# Substitutions in an antibody Fv against a Hymenobacter lipocalin-like protein

Our target is a lipocalin-like domain-containing protein from Hymenobacter: MKTLLNTPLLAALLLAGTFAGCEKAGPEVAPAPSRTDLLTEKDWKLAAETVSPAFPTEEGELITDVFAYMPECDRDDLMHFDRAKTCALREGASQCASGPQQFAGTWAFEADDTILRTNLQTLGASSFNVLRLSETTLQLKGIRTIDGVDYTYVYTYAKQ

We start from this Fv, with VH and VL each numbered sequentially: VH: EVKLVESGGGLVKPGGSLKLSCAASGFDFEDVWMSWVRQTPEKRLEWVVSIFNVPVIDYLDSVKGRFTVSRDNARNILYLQMTSLRSEDTAMYFCARTDGGLFVVKPEDLVWGAGTSVTVSS VL: DVLMTQTPLSLPVSLGDQASISCRSSQTLLFRIGLTFLDWFLQKPGQSPKLLIYKASNRASGVPDRFSGSGSGTDFTLKISRVEAEDLGVYYCFQSLYNPNTFGGGTKLEIK

A model of the two together, with the target as the first chain:
């Protein structure tokens, strides 16, 4: 089994505190959410997907914006992660006539939360560099080999 | 290398029970999806169930409520507990490693055992 | 459930003939871009099924190039350019995109 790893670019969440003007300066700062807290709080909706190098479609067009190319009903897929280390990819509100069922599996952070591993039914084990994880955004980088070519995919999810 | 060995099949009367086992070796059993697939005497192949480390999503309709899949990751064993057996459950039961990864597409990840025979007959 | 319809059910051939087996799914097997979850298996007498073709068109290791898979969406074809005795058996298509995963009914390739 090949593990595809790249140097992660980690965006750390910094929640330093609150300011209330003339009010007392005490320990009013809530602890910053952990990366697990950020990941598991809400669903994540796919908002962008890009590929490099450009991928040849069946019609011969070279594309880099995979999200714009896919059918609208595939664009509303949701990822959900549980603290129990389970996860799922499921259809959103819009469903293709041929839309897939839910894919269930597990997830884990590795390498000081810079790597997100998933293992989903049908889709199998995947390892992603976590490029960004914030209150609003999850950005993942993965590599897929298709016909002997390594394609880098970048997935951008918006927290719902 | 990669091996899947099924056991526990046999002849049983309708309404009876059997527990099938599949001993796995040669790979990291805990990290892969495993399946039970059966082949009827008419040579039809039927996917029965797949399991990982999450609640089982779906069984073949005809076995729901009667069959239970489980796994022992410490011993690398996949199980199929069969109850309320019927004549239509007569089949060769195969243990299989059936899912490839989106970022790992290798034919060797699709491995089948030789099967264990279950006959449900009076 | 996704219905997988294979035709023909039985395909008598002479050695050296070209053979063609069709598989139709009731739903598209294309996932995103470039991934079609359609496999072909060959089961020889007394053996477990063996993978021939994965992801619609890719030959598994050790499979001779006289085997080819094609198709997309819902319509798929397995071709054997020149049938040899070792190719005889039952061919199954299989989809793994939808739960429950489902097989076609099989096509028996046999000597006429």
């Amino acid at each position: 089994m090949k593990t595809l790893l790249n140097t992660p670019l980690l965006a750390a969440l910094l929640l330093a505190g609150t300011f209330a003007g003339c009010e007392k300066a005490g320990p009013e700062v809530a602890p910053a959410p952990s990366r697990t807290d950020l990941l598991t709080e809400k669903d994540w909706k796919l908002a962008a997907e890009t590929v490099s190098p450009a991928f040849p479609t069946e019609e011969g067009e070279l594309i880099t914006d995979v999200f714009a190319y896919m059918p609208e009903c595939d664009r509303d897929d949701l990822m959900h992660f549980d603290r129990a280390k389970t996860c799922a990819l499921r259809e959103g509100a819009s469903q293709c006539a041929s839309g897939p069922q839910q894919f269930a599996g597990t997830w884990a952070f590795e390498a000081d939360d810079t790597i997100l591993r998933t293992n989903l039914q049908t889709l199998g084990a995947s390892s992603f560099n976590v490029l960004r994880l914030s209150e609003t955004t999850l950005q993942l980088k993965g590599i897929r080999t298709i016909d002997g070519v390594d394609y880098t995919y970048v997935y951008t999810y918006a927290k719902q | 290398e990669v091996k899947l060995v099924e056991s526990g099949g046999g002849l049983v009367k309708p309404g009876g029970s059997l527990k099938l086992s599949c001993a796995a070796s040669g790979f990291d059993f805990e990290d892969v999806w495993m399946s039970w697939v059966r082949q009827t005497p008419e040579k039809r192949l039927e996917w029965v169930v797949s399991i990982f480390n999450v609640p089982v999503i779906d069984y073949l309709d005809s076995v729901k409520g009667r069959f239970t899949v489980s796994r022992d990751n410490a011993r690398n064993i996949l199980y199929l507990q069969m109850t309320s057996l019927r004549s239509e459950d007569t089949a060769m039961y195969f243990c299989a490693r059936t899912d490839g990864g989106l970022f790992v597409v290798k034919p060797e990840d699709l491995v089948w055992g030789a099967g264990t025979s279950v006959t449900v007959s009076s | 459930d996704v219905l997988m319809t294979q035709t023909p059910l039985s395909l008598p051939v002479s050695l050296g003939d070209q053979a063609s087996i069709s598989c139709r799914s009731s739903q598209t097997l294309l996932f995103r871009i470039g991934l079609t979850f359609l496999d072909w298996f060959l089961q020889k007498p007394g053996q477990s099924p063996k993978l021939l073709i994965y992801k619609a068109s890719n030959r598994a290791s050790g499979v001779p190039d006289r085997f080819s898979g094609s198709g997309s969406g819902t319509d798929f074809t397995l071709k054997i350019s020149r049938v040899e005795a070792e190719d005889l058996g039952v061919y199954y298509c299989f989809q793994s995109l939808y739960n429950p995963n489902t097989f076609g009914g099989g096509t028996k390739l046999e000597i006429k």

All structures and effects on binding here are a model's predictions, not measurements.

## VH I57Y

We begin in CDR-H2, where VH I57 rests against target A104 and Q121, and replace it with tyrosine. By the model, this candidate is about as likely to bind as the starting design, which remains our template, the best design so far. The tyrosine finds no steady partner, but hydrogen bonds appear elsewhere, to target A125 and Q101, and may offset the loss.

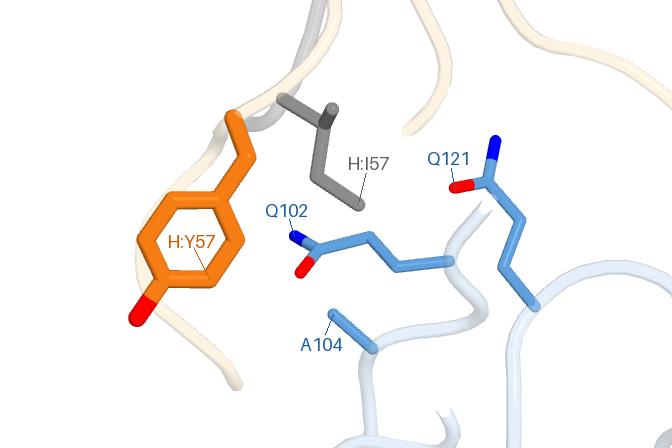
VH I57Y, with the old side chain in gray, the new one in orange, and target Q102, A104 and Q121 in blue. Here and below, any dashes link polar atoms that lie close in one sampled model; only those that persist from model to model count as bonds in the text.

## VL S96T

In CDR-L3, VL S96 only grazes target T122. Threonine adds a methyl group. The predicted chance of binding hardly moves, so we keep the template. A hydrogen bond to target T122 does form, but through the threonine's backbone, and it apparently adds little.

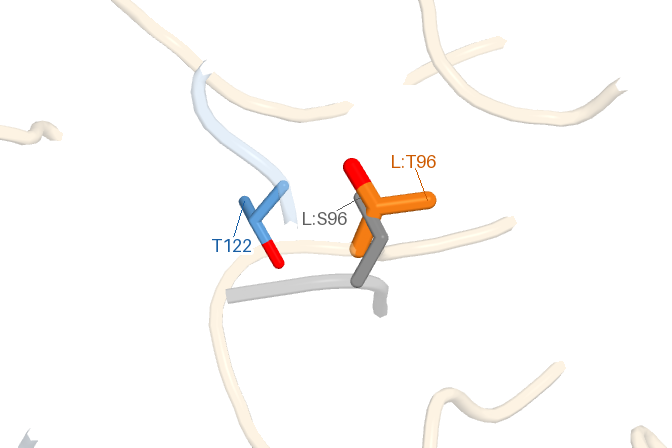
VL S96T beside target T122.

## VH G100N and VL Q27V

Here we pair asparagine at VH G100, which brushes target T122, L123 and G124 from CDR-H3, with valine at VL Q27, a CDR-L1 residue with no steady contact. The model finds binding about equally likely, and neither substitution is kept. Both positions behave as before, which may be why, although VH D99 gains a hydrogen bond to the backbone of target A125.

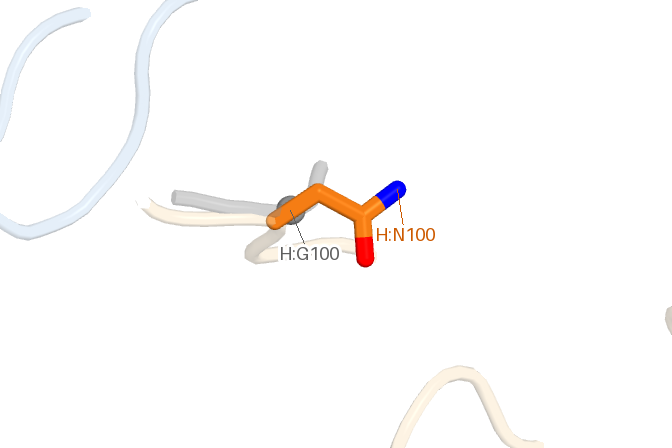
VH G100N, with no target residue near enough to draw.

## VH L102I

VH L102, in CDR-H3, lies against target L123 and R144 and shares a backbone hydrogen bond with L123. What happens with isoleucine? Binding is predicted to be about as likely, and the template stays. Isoleucine preserves both interactions with target L123 but lets go of R144, suggesting that this contact is dispensable.

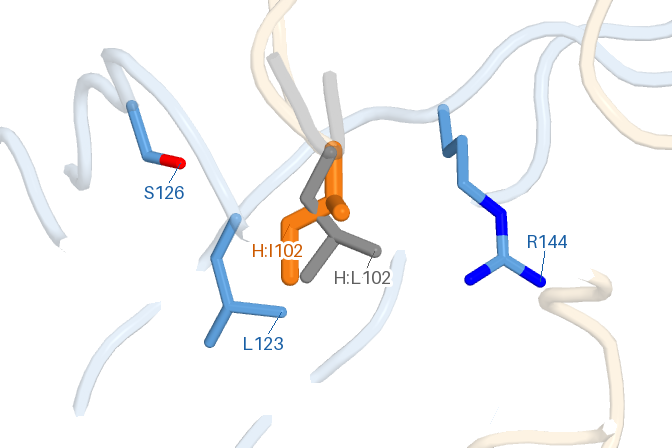
VH L102I among target L123, S126 and R144.

## VH D31N and VH N53S

This candidate puts asparagine at VH D31 in CDR-H1 and serine at VH N53 in CDR-H2. The aspartate forms a salt bridge with target R117 and bonds through its backbone to target N119, while VH N53 skims target T106.

The pair is less likely to bind, by the model, and we discard it. VH S53 still skims target T106, but VH N31 retains only a faint touch on target N119. The backbone bond of VH L102 also moves from target L123 to A125. Losing the charge pair is a plausible cause, though neither substitution is tested alone.

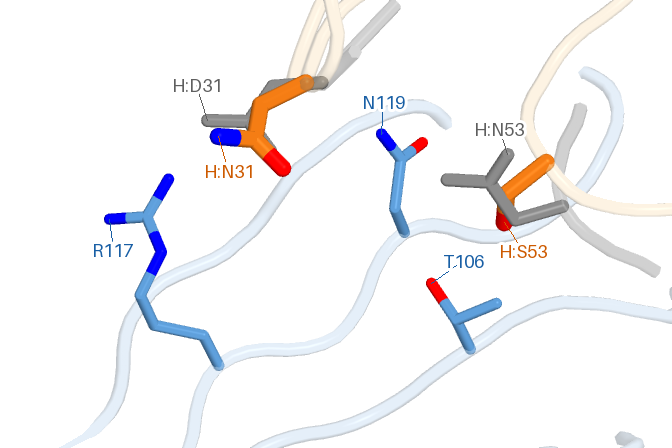
VH D31N and VH N53S with target T106, R117 and N119.

## VL S96E

We return to VL S96 and its light contact with target T122, this time with glutamate. The model sees no real change in the likelihood of binding, so serine stays. The longer, charged side chain still only grazes that threonine and seems to find nothing to pair with.

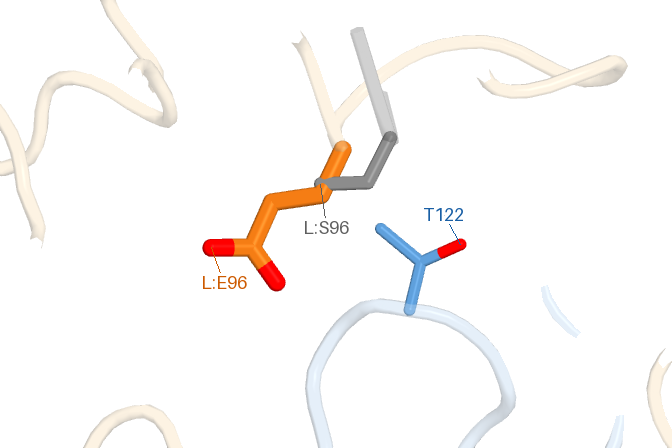
VL S96E next to target T122.

## VH G100N and VL I33Q

Now asparagine at VH G100, lightly touching target T122 through G124, comes with glutamine at VL I33. That CDR-L1 isoleucine nestles against a hydrophobic patch of target F55, V66 and Y69.

Binding becomes less likely in the model, and the template stands. The pose shifts, with new contacts to target P100, T106 and Q121, but VH N100 has no steady partner and VL Q33 keeps only target Y69. Since VH G100N is tolerated in the earlier pair, suspicion falls on the polar glutamine facing a greasy surface, though its effect is not isolated.

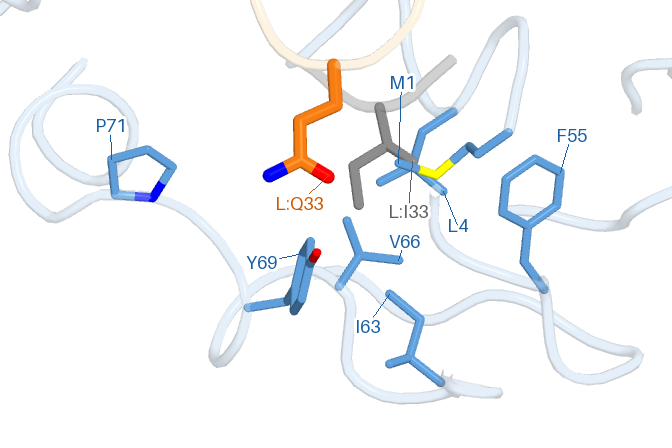
VL I33Q with nearby target residues including F55, I63, V66 and Y69.

## VH F103W

From CDR-H3, VH F103 fits against target strand residues S126, F128, G142, R144 and Y155. We enlarge it to tryptophan. This candidate is about as likely to bind as the template, says the model, and is not kept. Of those partners, tryptophan holds only R144, so the contacts do not explain the tolerance.

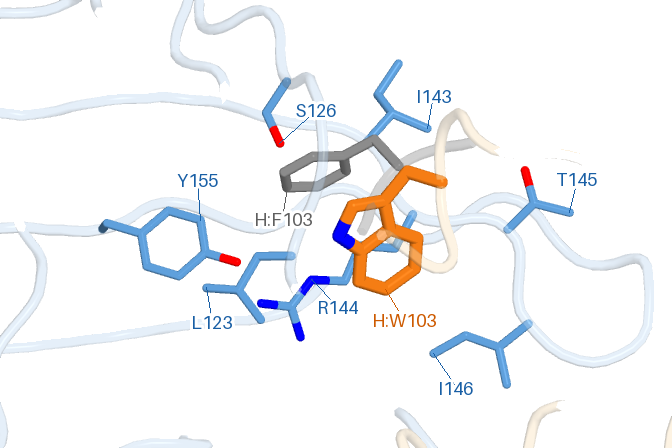
VH F103W amid target residues including S126, R144 and Y155.

## VH F52Q

The ring of VH F52, in CDR-H2, leans on target T106 and N119. Swapping it for glutamine leaves the modelled chance of binding much the same, and the template is unchanged. Both contacts fade, and VL I33 loses target V66. However, VH V54 moves from target G105 to T106 and VH V56 reaches target A104, so neighbours may compensate.

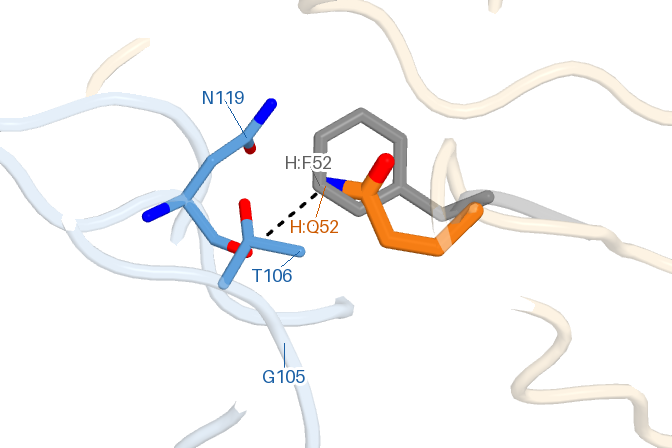
VH F52Q facing target G105, T106 and N119.

## VL I33W

Back at VL I33, seated on target F55, V66 and Y69, we try tryptophan. The model judges it less likely to bind, so isoleucine stays. The new ring leaves the patch for target T7 and P8, and VH W33 loses its hydrogen bond to target N119. Hydrophobicity alone seems insufficient: tryptophan is probably too bulky here, as glutamine may be too polar.

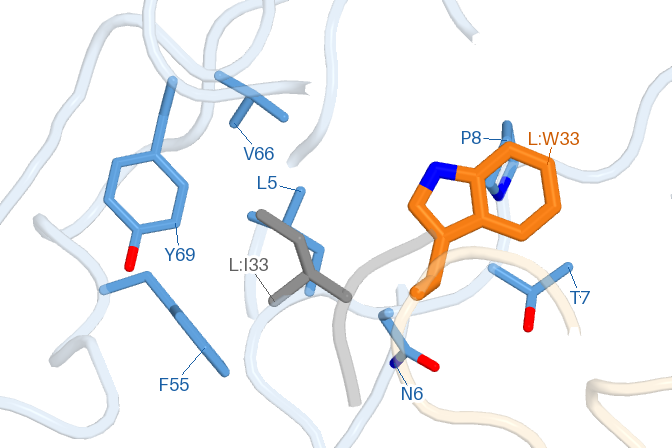
VL I33W with target residues including T7, P8, F55, V66 and Y69.

## VH V54Y

In CDR-H2, VH V54 touches target G105. With tyrosine there, binding is predicted to be neither clearly more nor less likely, and we retain valine. The ring lies on target T86 and T106, while VH V56 meets target A104 and VH D58 hydrogen-bonds to target Q121. These may simply exchange one adequate arrangement for another.

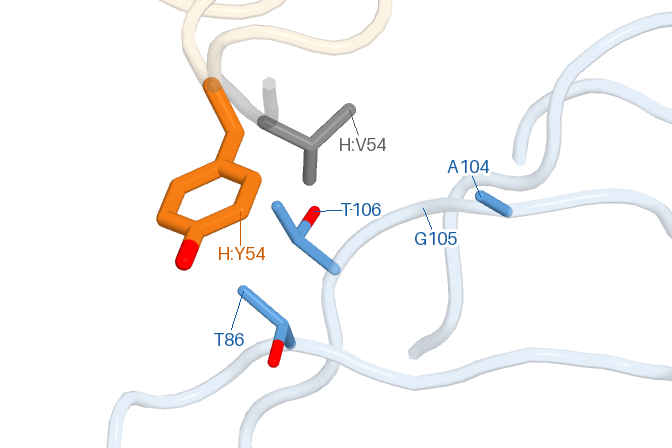
VH V54Y near target T86, A104, G105 and T106.

## VL L35R

VL L35, in CDR-L1, sits against target R144, and we make it an arginine too. By the model, this candidate is more likely to bind, and it becomes the template.

VL R35 still lies against target R144, despite their like charges, and adds a hydrogen bond to the backbone of target L123. The pose shifts: VL R32 reaches target M70, VL I33 reaches target Y153, and VH G100 makes a backbone bond with target T122, while VH L102 releases target L123. Arginine's long stem may preserve leucine's packing while its tip supplies a hydrogen bond. That and the resettled pose plausibly outweigh the repulsion.

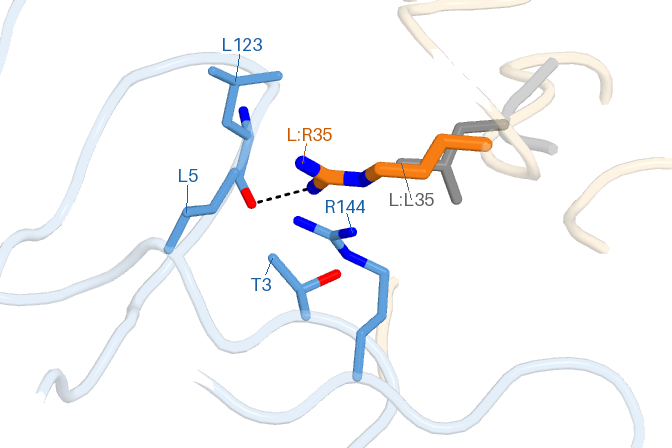
VL L35R with target T3, L5, L123 and R144.

## VH V104N and VL F31Y

On that template, we put asparagine at VH V104, a CDR-H3 residue without a steady partner, and tyrosine at VL F31, whose ring reaches from CDR-L1 to target F103 and L123. The predicted likelihood of binding rises, and both substitutions enter the template.

The tyrosine keeps the same partners, and the asparagine has no steady contact. The pose shifts, and VL Y98 loses touch with target A97. These contacts do not explain the gain, and we cannot credit either substitution alone.

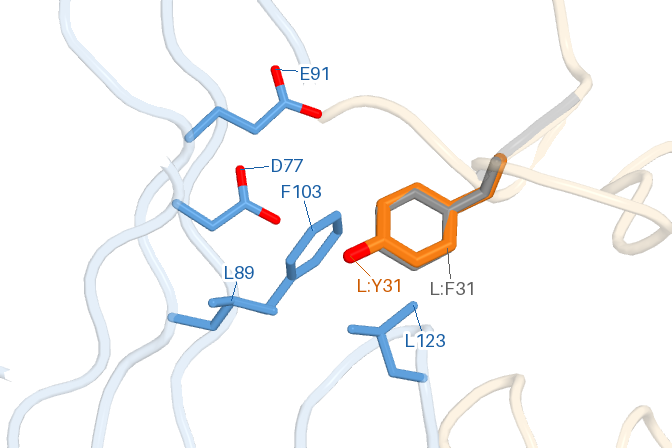
VL F31Y among target D77, L89, E91, F103 and L123.

## VH L102G

In the current template, VH L102 touches target G124 and again shares a backbone hydrogen bond with target L123. Glycine removes its side chain altogether. The model rates the result more likely to bind, so we carry it forward.

VH G102 now pairs with the backbone of target A125. Next door, the backbone of VH F103 gains hydrogen bonds to target S126 and S127, and farther off, that of VH D31 bonds to target N119. Glycine's small size and flexibility probably let CDR-H3 lie along this target strand in a way that leucine and isoleucine do not.

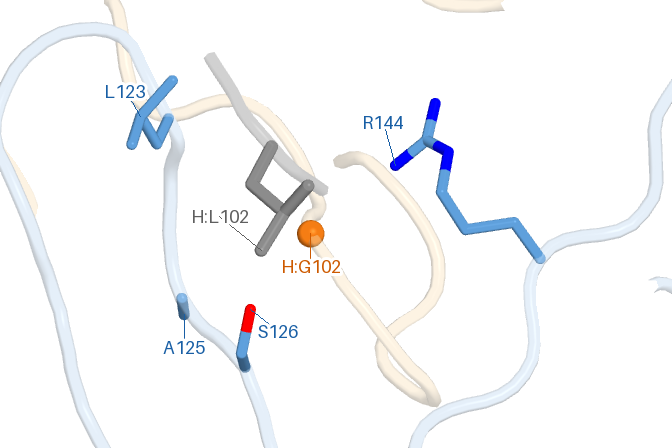
VH L102G, with the old binder laid onto the new pose, beside target L123, A125, S126 and R144.

## VL Y31D

VL Y31 holds its ring against target F103 and L123, and we substitute aspartate. This candidate is far less likely to bind, by the model, and tyrosine stays. No reliable pose emerges, so we have no new contacts to read. Phenylalanine and tyrosine both cover these hydrophobic residues, whereas aspartate presumably gives up that packing and brings negative charge near target D77 and E91.

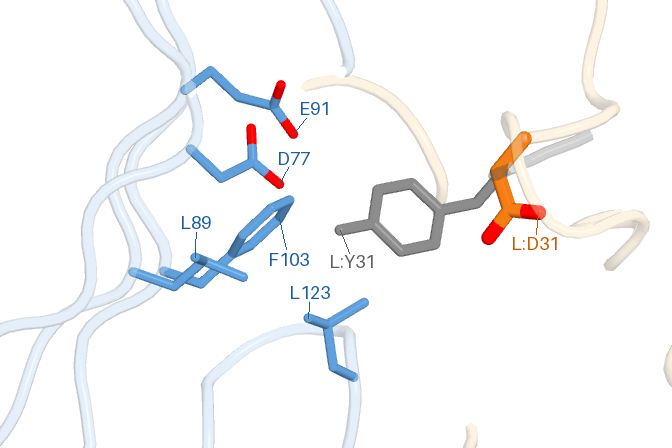
VL Y31D, laid onto the template's pose, with target D77, L89, E91, F103 and L123.

## VH D99L

VH D99, in CDR-H3, makes glancing contact with target G124 and A125. With leucine in its place, the computed prospect of binding is about the same, and the template holds. Leucine has no steady partner, and VL Q27 loses a hydrogen bond to target S98. Neither loss appears to matter much.

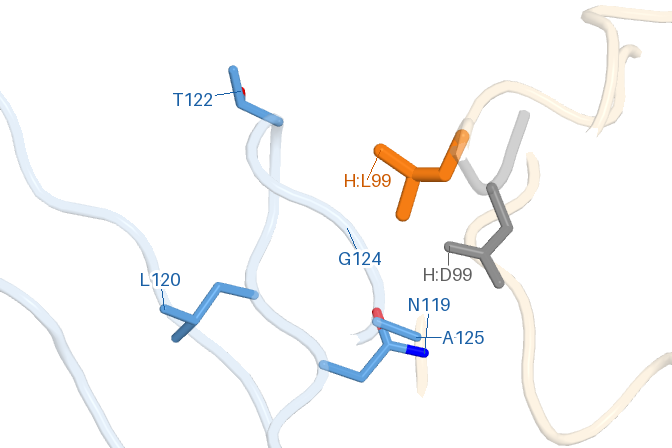
VH D99L near target N119, L120, T122, G124 and A125.

## VL L35R, VL F31Y, VH V104N and VH L102G together

Our best design carries these four substitutions and is, by the model, far more likely to bind than the starting Fv: VH: EVKLVESGGGLVKPGGSLKLSCAASGFDFEDVWMSWVRQTPEKRLEWVVSIFNVPVIDYLDSVKGRFTVSRDNARNILYLQMTSLRSEDTAMYFCARTDGGGFNVKPEDLVWGAGTSVTVSS VL: DVLMTQTPLSLPVSLGDQASISCRSSQTLLYRIGRTFLDWFLQKPGQSPKLLIYKASNRASGVPDRFSGSGSGTDFTLKISRVEAEDLGVYYCFQSLYNPNTFGGGTKLEIK

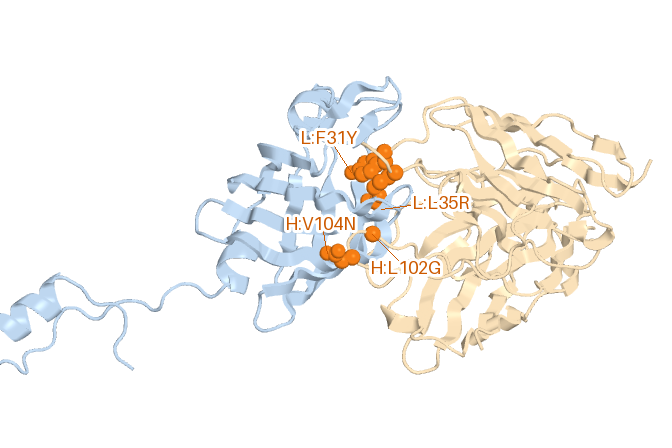
The whole final complex, with the target pale blue, the binder pale orange and side chains that differ from the start as orange spheres.

So what does this target want? In CDR-L1, the predictions favor an aromatic ring at VL 31 against target F103 and L123, and a compact hydrophobic side chain at VL 33 for the patch around target F55, V66 and Y69. They favor arginine at VL 35, reaching the backbone of target L123. VL R32, never varied, forms salt bridges with target E49 and D77.

In CDR-H3, they favor glycine at VH 102, with backbone pairing along target A125 to S127. An aromatic residue at VH 103 lies against target R144, and in the final, confidently predicted interface VH N104 hydrogen-bonds to target S127 and I143, though its separate contribution is unknown. Around target N119, the untested VH W33 provides contact, and aspartate at VH 31 seems worth keeping, although its initial salt bridge is absent from the final structure.

The substitutions tried at VH 52, 54, 57 and 99 and at VL 96 make little predicted difference. What the predictions discourage is aspartate at VL 31, tryptophan and probably glutamine at VL 33, and the pairing of VH D31N with VH N53S.